Mutating a minibinder against an Amphi-Trp domain protein

Target, an Amphi-Trp domain-containing protein from Halobacteriales: MADTTSASQTLSREDIAAELESLANELRNTESEVDVAVGNKSVTLSPDETVDYDIEVSEREPMIGDKRESISIEVSWKADE

Starting binder, 67 residues: PSPGKMRISVTRDDDDGWVTLTITLDAPDLGEELADALERLADSSGPPRTLRRALRTAARIARRRAS

Co-folded model of the target and the binder:
């Protein structure tokens, strides 16, 4: 069974940059748990020393409005139980 | 001009033990420069320090884009 915690925010470019920097700062600790802010929640993660890292770029063209670009960063690892 | 969206998602699969962190950026003006920079950094390795550098580079590019 899988549990998903997610949040979406409408942000300016500056606010997106600030959120990316905040996440990078949380990843400073290589041997500690990291707390990732998901909306108003905080999710505690313990990434492995090696993680799978993938970047995907896609594009949506709605019938009305400007073309939108999406960049998705996926990081995964196996947590031993 | 539409604002951007940022989605953060964490999925834990109890059966396989896999954890996935997903960060999605969606906006009309993100630009290929940001995507290219992130892809180049991702090709270098898999440790968390590499992801940290990628996120900082993306933040810097997002701030510097003048349009």
């Amino acid at each position: 069974m899988a549990d998903t915690t997610s949040a979406s925010q409408t942000l300016s470019r500056e606010d997106i940059a600030a959120e990316l920097e905040s996440l990078a700062n949380e990843l400073r600790n290589t041997e500690s748990e990291v707390d990732v802010a998901v909306g108003n929640k905080s999710v505690t993660l313990s990434p492995d020393e090696t993680v799978d890292y993938d970047i995907e770029v896609s594009e949506r063209e709605p019938m009305i409005g400007d073309k939108r670009e999406s960049i998705s960063i996926e990081v995964s690892w196996k947590a031993d139980e | 001009p539409s604002p951007g969206k940022m989605r953060i998602s964490v999925t834990r699969d109890d059966d396989d033990g896999w954890v996935t962190l997903t960060i999605t950026l969606d906006a009309p003006d993100l630009g290929e420069e940001l995507a290219d920079a992130l892809e180049r950094l991702a090709d270098s390795s898999g440790p968390p320090r590499t992801l940290r550098r990628a996120l900082r580079t993306a933040a810097r590019i997002a701030r510097r884009r003048a349009s």

In the starting model, the binder's first strand paired with the target's N-terminal strand, and its second with the target's C-terminal strand. Its two helices lay against hydrophobic parts of the target's helix and sheet. All structures and binding effects here were computed, and only experiments could confirm them.

Each step mutated the baseline, the best design so far, and mutations were carried forward only where stated. Mutated positions belong to the binder, and the residues they touched to the target.

1. I8V+D26G changed an isoleucine backbone-paired with target A7 and an aspartate salt-bridged to target R60 and R68. The modelled interface deteriorated. V8 kept the pairing, but G26 lost both bridges, a plausible cause that the double mutation could not isolate.

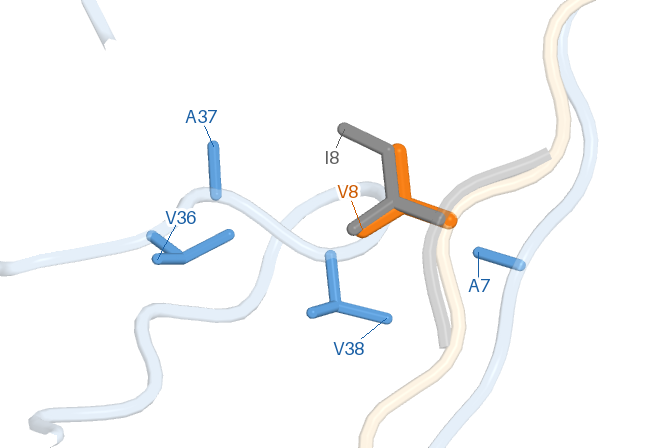
I8V beside target A7, V36 and V38, with the old side chain gray, the new one orange and target residues blue. The close-ups each come from a single predicted structure, whose polar contacts are dashed; the discussion ignores those that don't recur across predictions.

2. A42G+P48A altered two marginal contacts: A42 grazed target Y53 and I55, and P48 grazed D48 and E49. The pair was predicted to be tolerated, without gain. G42 only brushed Y53, and A48 brushed L27 and V34, so little packing seemed to be won or lost.

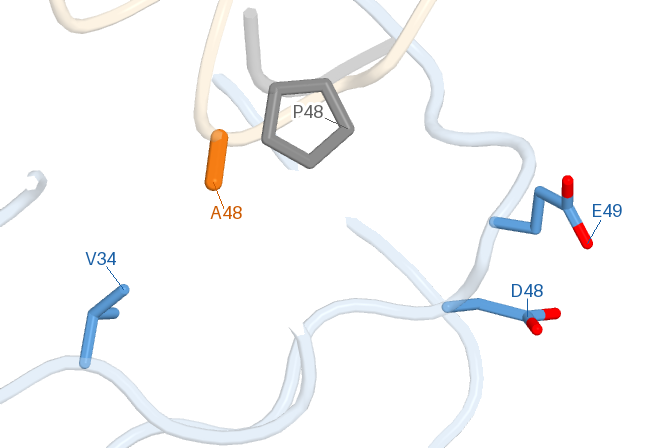
P48A near target V34, D48 and E49.

3. S44A+P48F replaced a helix serine with no steady partner and the same loop proline. The result was superior by the score and became the baseline. A44 settled against target A24 and R28, and F48 against L27 and P47. Added nonpolar packing probably helped, though neither mutation was tested alone.

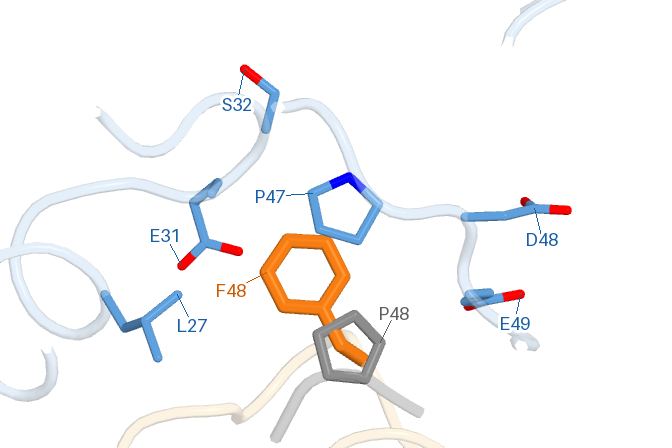
P48F among target L27, E31, S32 and P47.

4. L21R+R40I changed a strand leucine resting on target L45 and W77, and an arginine salt-bridged to target E21. This was predicted to be severely damaging. No reliable bound arrangement emerged, so there were no new contacts to read. Burying a charge among hydrophobic residues was the likelier problem, although the lost bridge may have contributed.

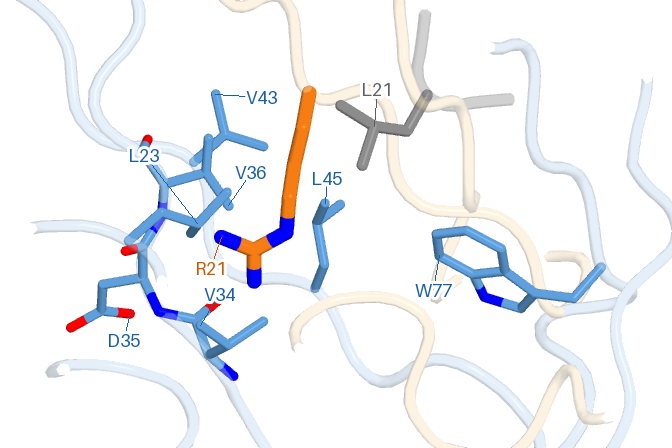
L21R, laid onto the earlier design's pose, near target V43, L45 and W77.

5. P47L replaced a loop proline that skimmed target E31. The variant was inferior by the score. Leucine packed against E31, but binder E33 and L34 lost contacts with the target helix. Proline's rigidity may have helped position the neighbouring binder helix.

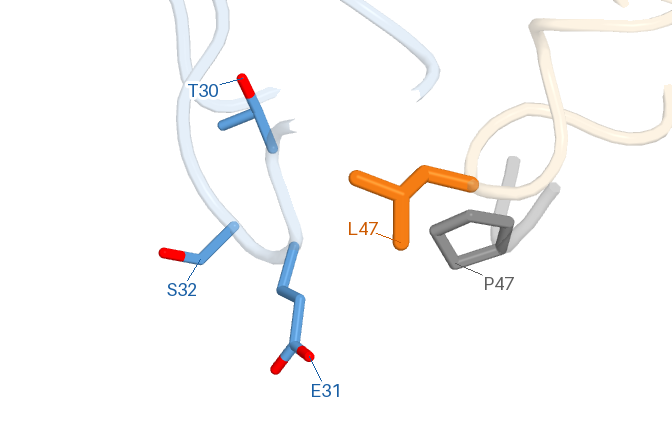
P47L beside target T30, E31 and S32.

6. A27L enlarged a residue whose backbone paired with target E69. The modelled interface was about as good as before. Leucine kept that bond and reached target R13 and I16, but packing lost elsewhere may have offset the gain.

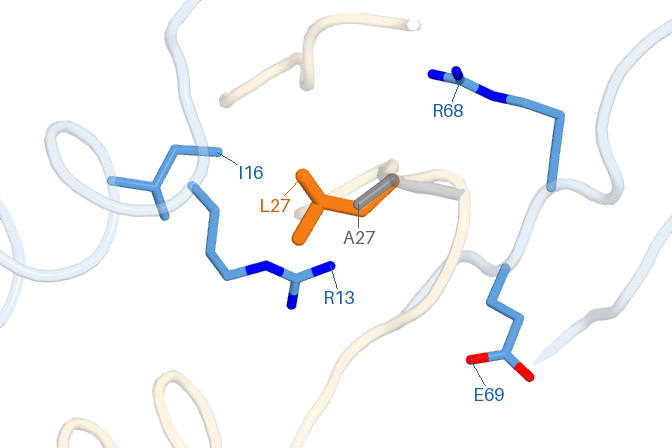
A27L with target R13, I16, R68 and E69.

7. L25F+E33K changed a leucine that packed and paired with target I71, and a glutamate lying against target E14 and A17. The pair was predicted to be damaging. F25 shifted its packing to I16 and L20, and K33 formed a salt bridge with E14. Binder L34 and M6 lost contact with target I16 and L20 respectively, suggesting that the ring displaced its neighbours.

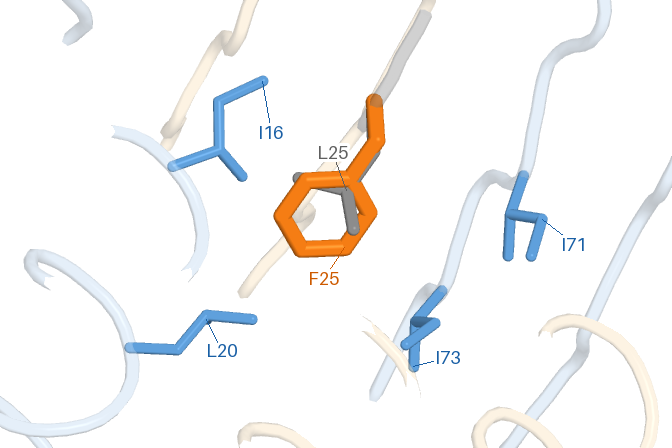
L25F among target I16, L20, I71 and I73.

8. D15Y+T50Y replaced side chains hydrogen-bonded to the backbones of target M1 and V51, respectively. The score was essentially unchanged. Y15 hardly reached M1, while Y50 still lay against the target's own T50. Both hydrogen bonds disappeared, so neither seemed essential.

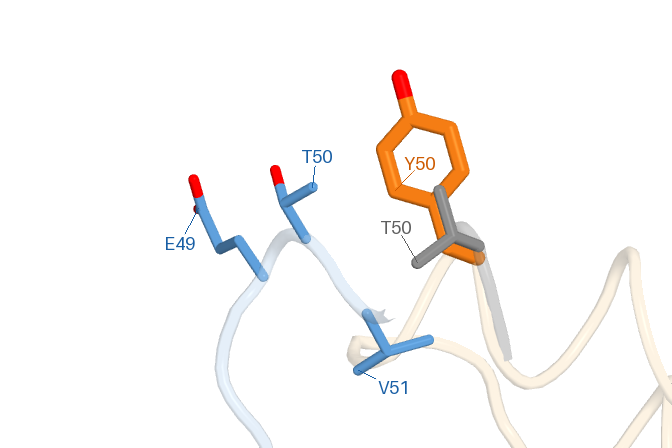
Binder T50Y beside target E49, T50 and V51.

9. P28Y+R40E changed a proline loosely touching target K67 to E69, and the arginine bridged to target E21. The modelled interface deteriorated. Y28 packed against D66 and R68, while E40 gained a bridge to R28 but sat near the like-charged E21. That repulsion, or binder F48 losing target L27, may have outweighed the gains.

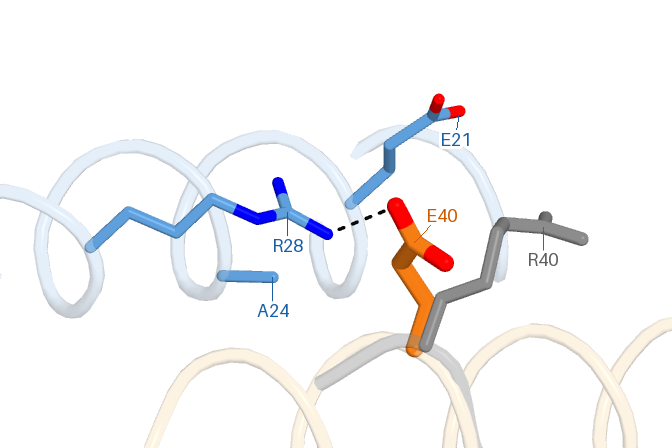
R40E with target E21, A24 and R28.

10. D14P+L30A altered an aspartate backbone-bonded to target M1 and a leucine covering target E69 and I71. The design was inferior by the score. Proline, which lacks an amide hydrogen, touched M1 without the bond, and A30 merely grazed R13. The binder's second strand also lost contacts, perhaps because L30 had supported it.

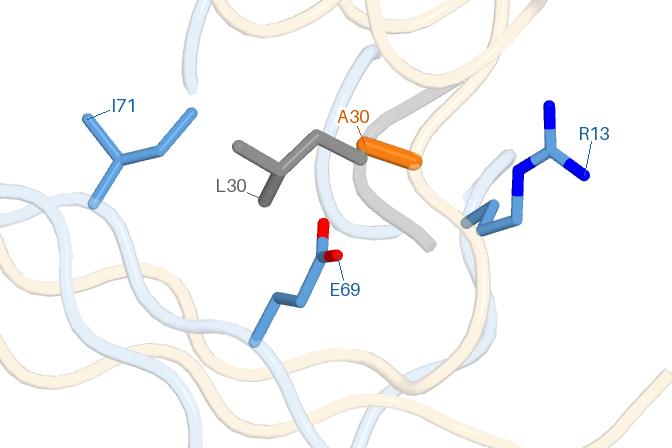
L30A near target R13, E69 and I71.

11. T50G removed a side chain that touched target T50 and hydrogen-bonded to the V51 backbone. The modelled interface improved greatly, and this became the baseline. G50 made a backbone-to-backbone hydrogen bond with target E49, and binder F48 gained target T30 and E33. Glycine probably let the start of the second helix approach the target loop in a way that threonine and tyrosine did not.

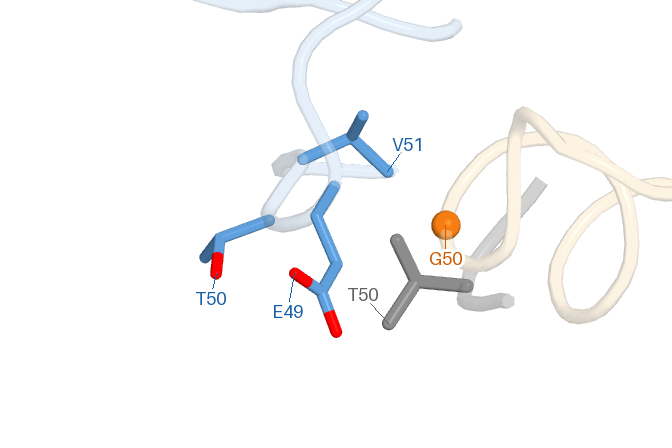
Binder T50G beside target E49, T50 and V51.

12. L25M changed the leucine now seated against target I16 and I71. It was predicted to be damaging. Methionine kept both contacts and added L20, but binder D26 lost its bridge to target R60, and binder E33 approached the like-charged target E14. The longer chain may have disturbed the surrounding fit.

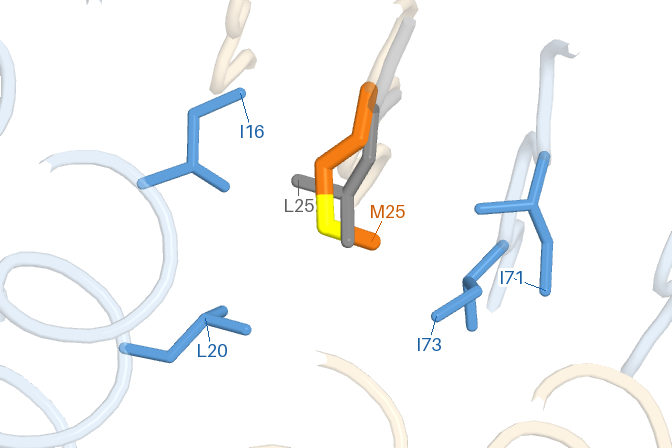
L25M among target I16, L20, I71 and I73.

13. L25Y put tyrosine in that same seat against target I16 and I71. The variant was inferior by the score. It retained I16 and the strand pairing, but lost the I71 packing and a hydrogen bond to target S70. A bulky ring with a polar tip apparently suited this aliphatic patch poorly.

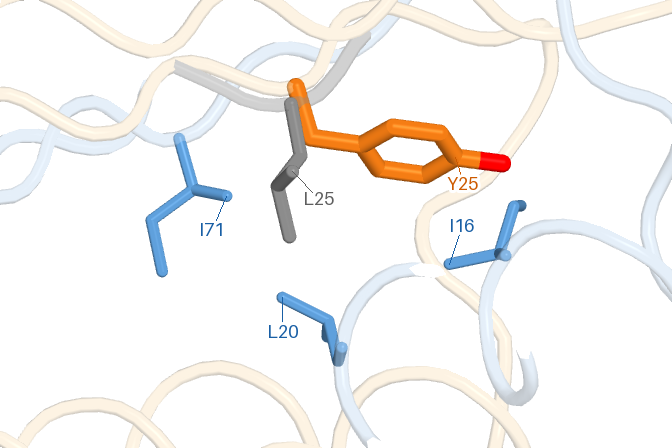
L25Y with target I16, L20 and I71.

14. D29E+R49P changed two salt-bridging residues, partnered with target R13 and E49 respectively. The pair was predicted to be advantageous and became the baseline. E29 preserved the R13 interactions, while P49 rested on E49 without a bridge. The contacts did not explain the gain; proline may have steadied the start of the helix, but its effect was not isolated.

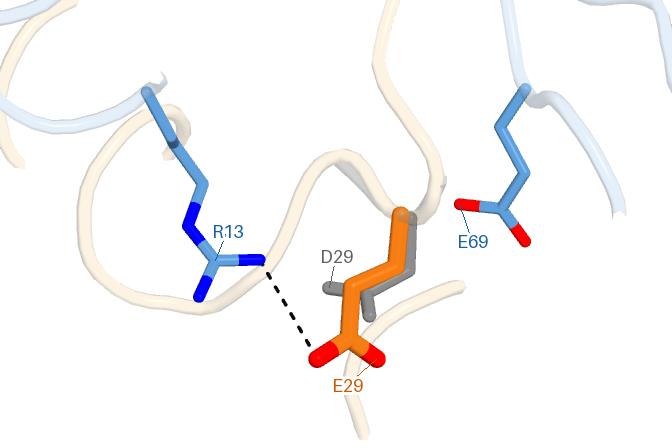
D29E near target R13 and E69.

15. E29D+A37V shortened the acid bound to target R13 and enlarged an alanine facing target A17 and L20. The modelled interface deteriorated. D29 kept the salt bridge but lost its backbone hydrogen bond. V37 retained both partners, yet binder L25, L38 and L55 each lost a contact. Branched valine may have wedged the helices apart, although the reversion could also have mattered.

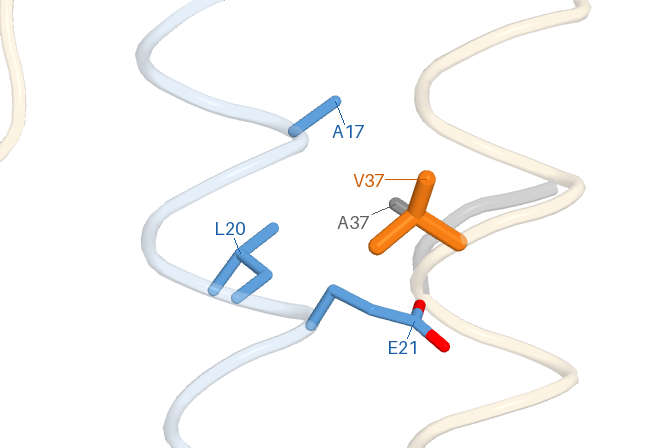
A37V facing target A17, L20 and E21.

16. V10I+W18V changed a valine against target V43 and L45, and a tryptophan lying along target S76 to K78. The combination was predicted to be tolerated, with no net benefit. I10 additionally reached V36, whereas V18 kept only faint contact. The effects may have cancelled, or both may have been small.

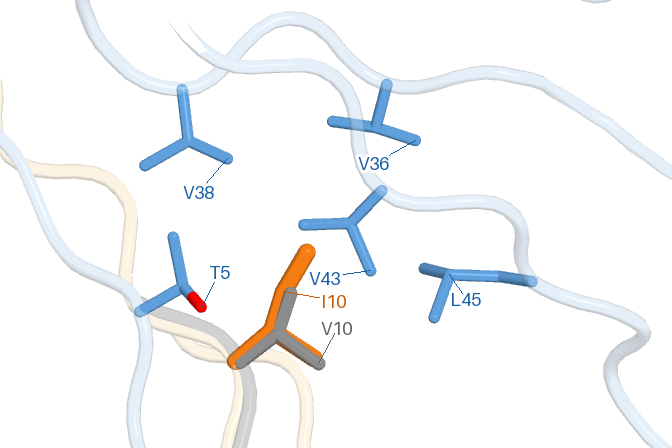
V10I among target V36, V38, V43 and L45.

17. L25Y, on the current baseline, again replaced the leucine touching target I16 and I71. It was far inferior by the score. Tyrosine lost the I71 packing and S70 bond as before, and binder T24 lost its hydrogen bond to target S72. The ring probably strained the fit between the strands.

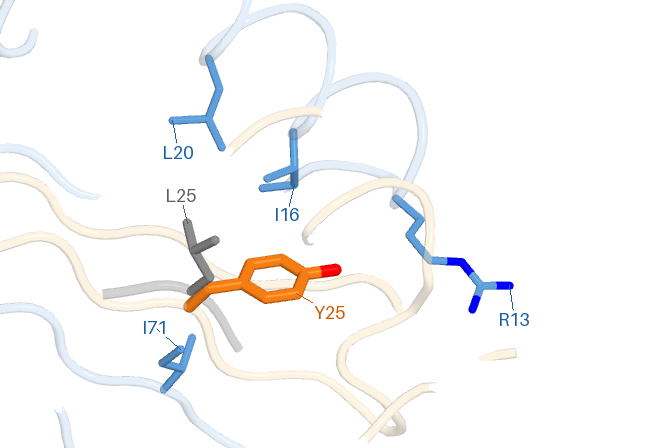
L25Y with target R13, I16, L20 and I71.

18. A54N changed a helix alanine lying against target Y53. It was predicted to be strongly damaging. Asparagine touched Y53 and I55, but binder F48 lost target T30, E33 and V34. A larger, polar group on this hydrophobic surface likely shifted the helix and the preceding loop.

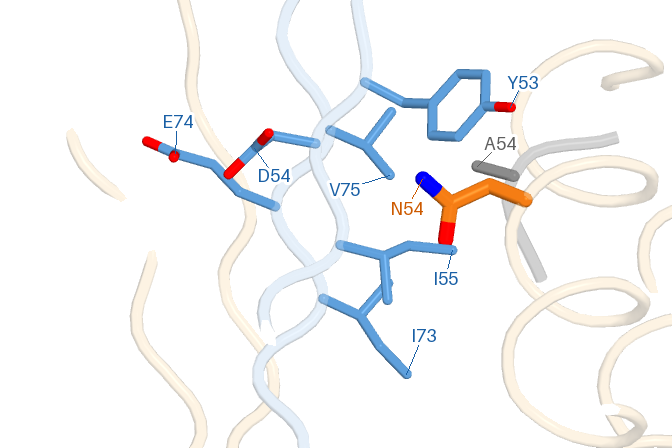
A54N near target Y53, I55, I73 and V75.

The best design came from step 14, carried S44A+P48F+T50G+D29E+R49P, and was far superior to the start by the score, with a confidently predicted interface.

Final sequence: PSPGKMRISVTRDDDDGWVTLTITLDAPELGEELADALERLADASGPFPGLRRALRTAARIARRRAS

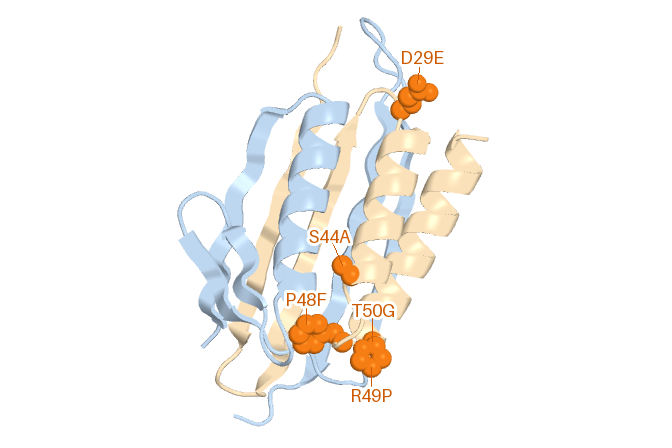
The final complex, with the target pale blue, the binder pale orange and side chains that differ from the start as orange spheres.

The predictions favored a binder that paired with both terminal strands of the target and covered the hydrophobic surface between them with closely fitting side chains. Binder V10 and L21 met target V43, L45 and W77, binder L25 sat against target I16 and I71, and binder L30 also covered I71. Around this core, they favored complementary charges: binder D26 for target R60 and R68, an acid at 29 for target R13, and binder R40 for target E21.

Where the binder's helices joined, the preferred combination was alanine at 44, phenylalanine at 48 against target L27 and P47, proline at 49 and glycine at 50, the only gain traced to a single mutation. The predictions argued against methionine or aromatic rings at 25, leucine in place of P47, and asparagine in place of the small, nonpolar A54. Less certainly, because the evidence came from paired mutations, they also disfavored a charge at 21, extra bulk at 37, and giving up binder D26, L30 or R40.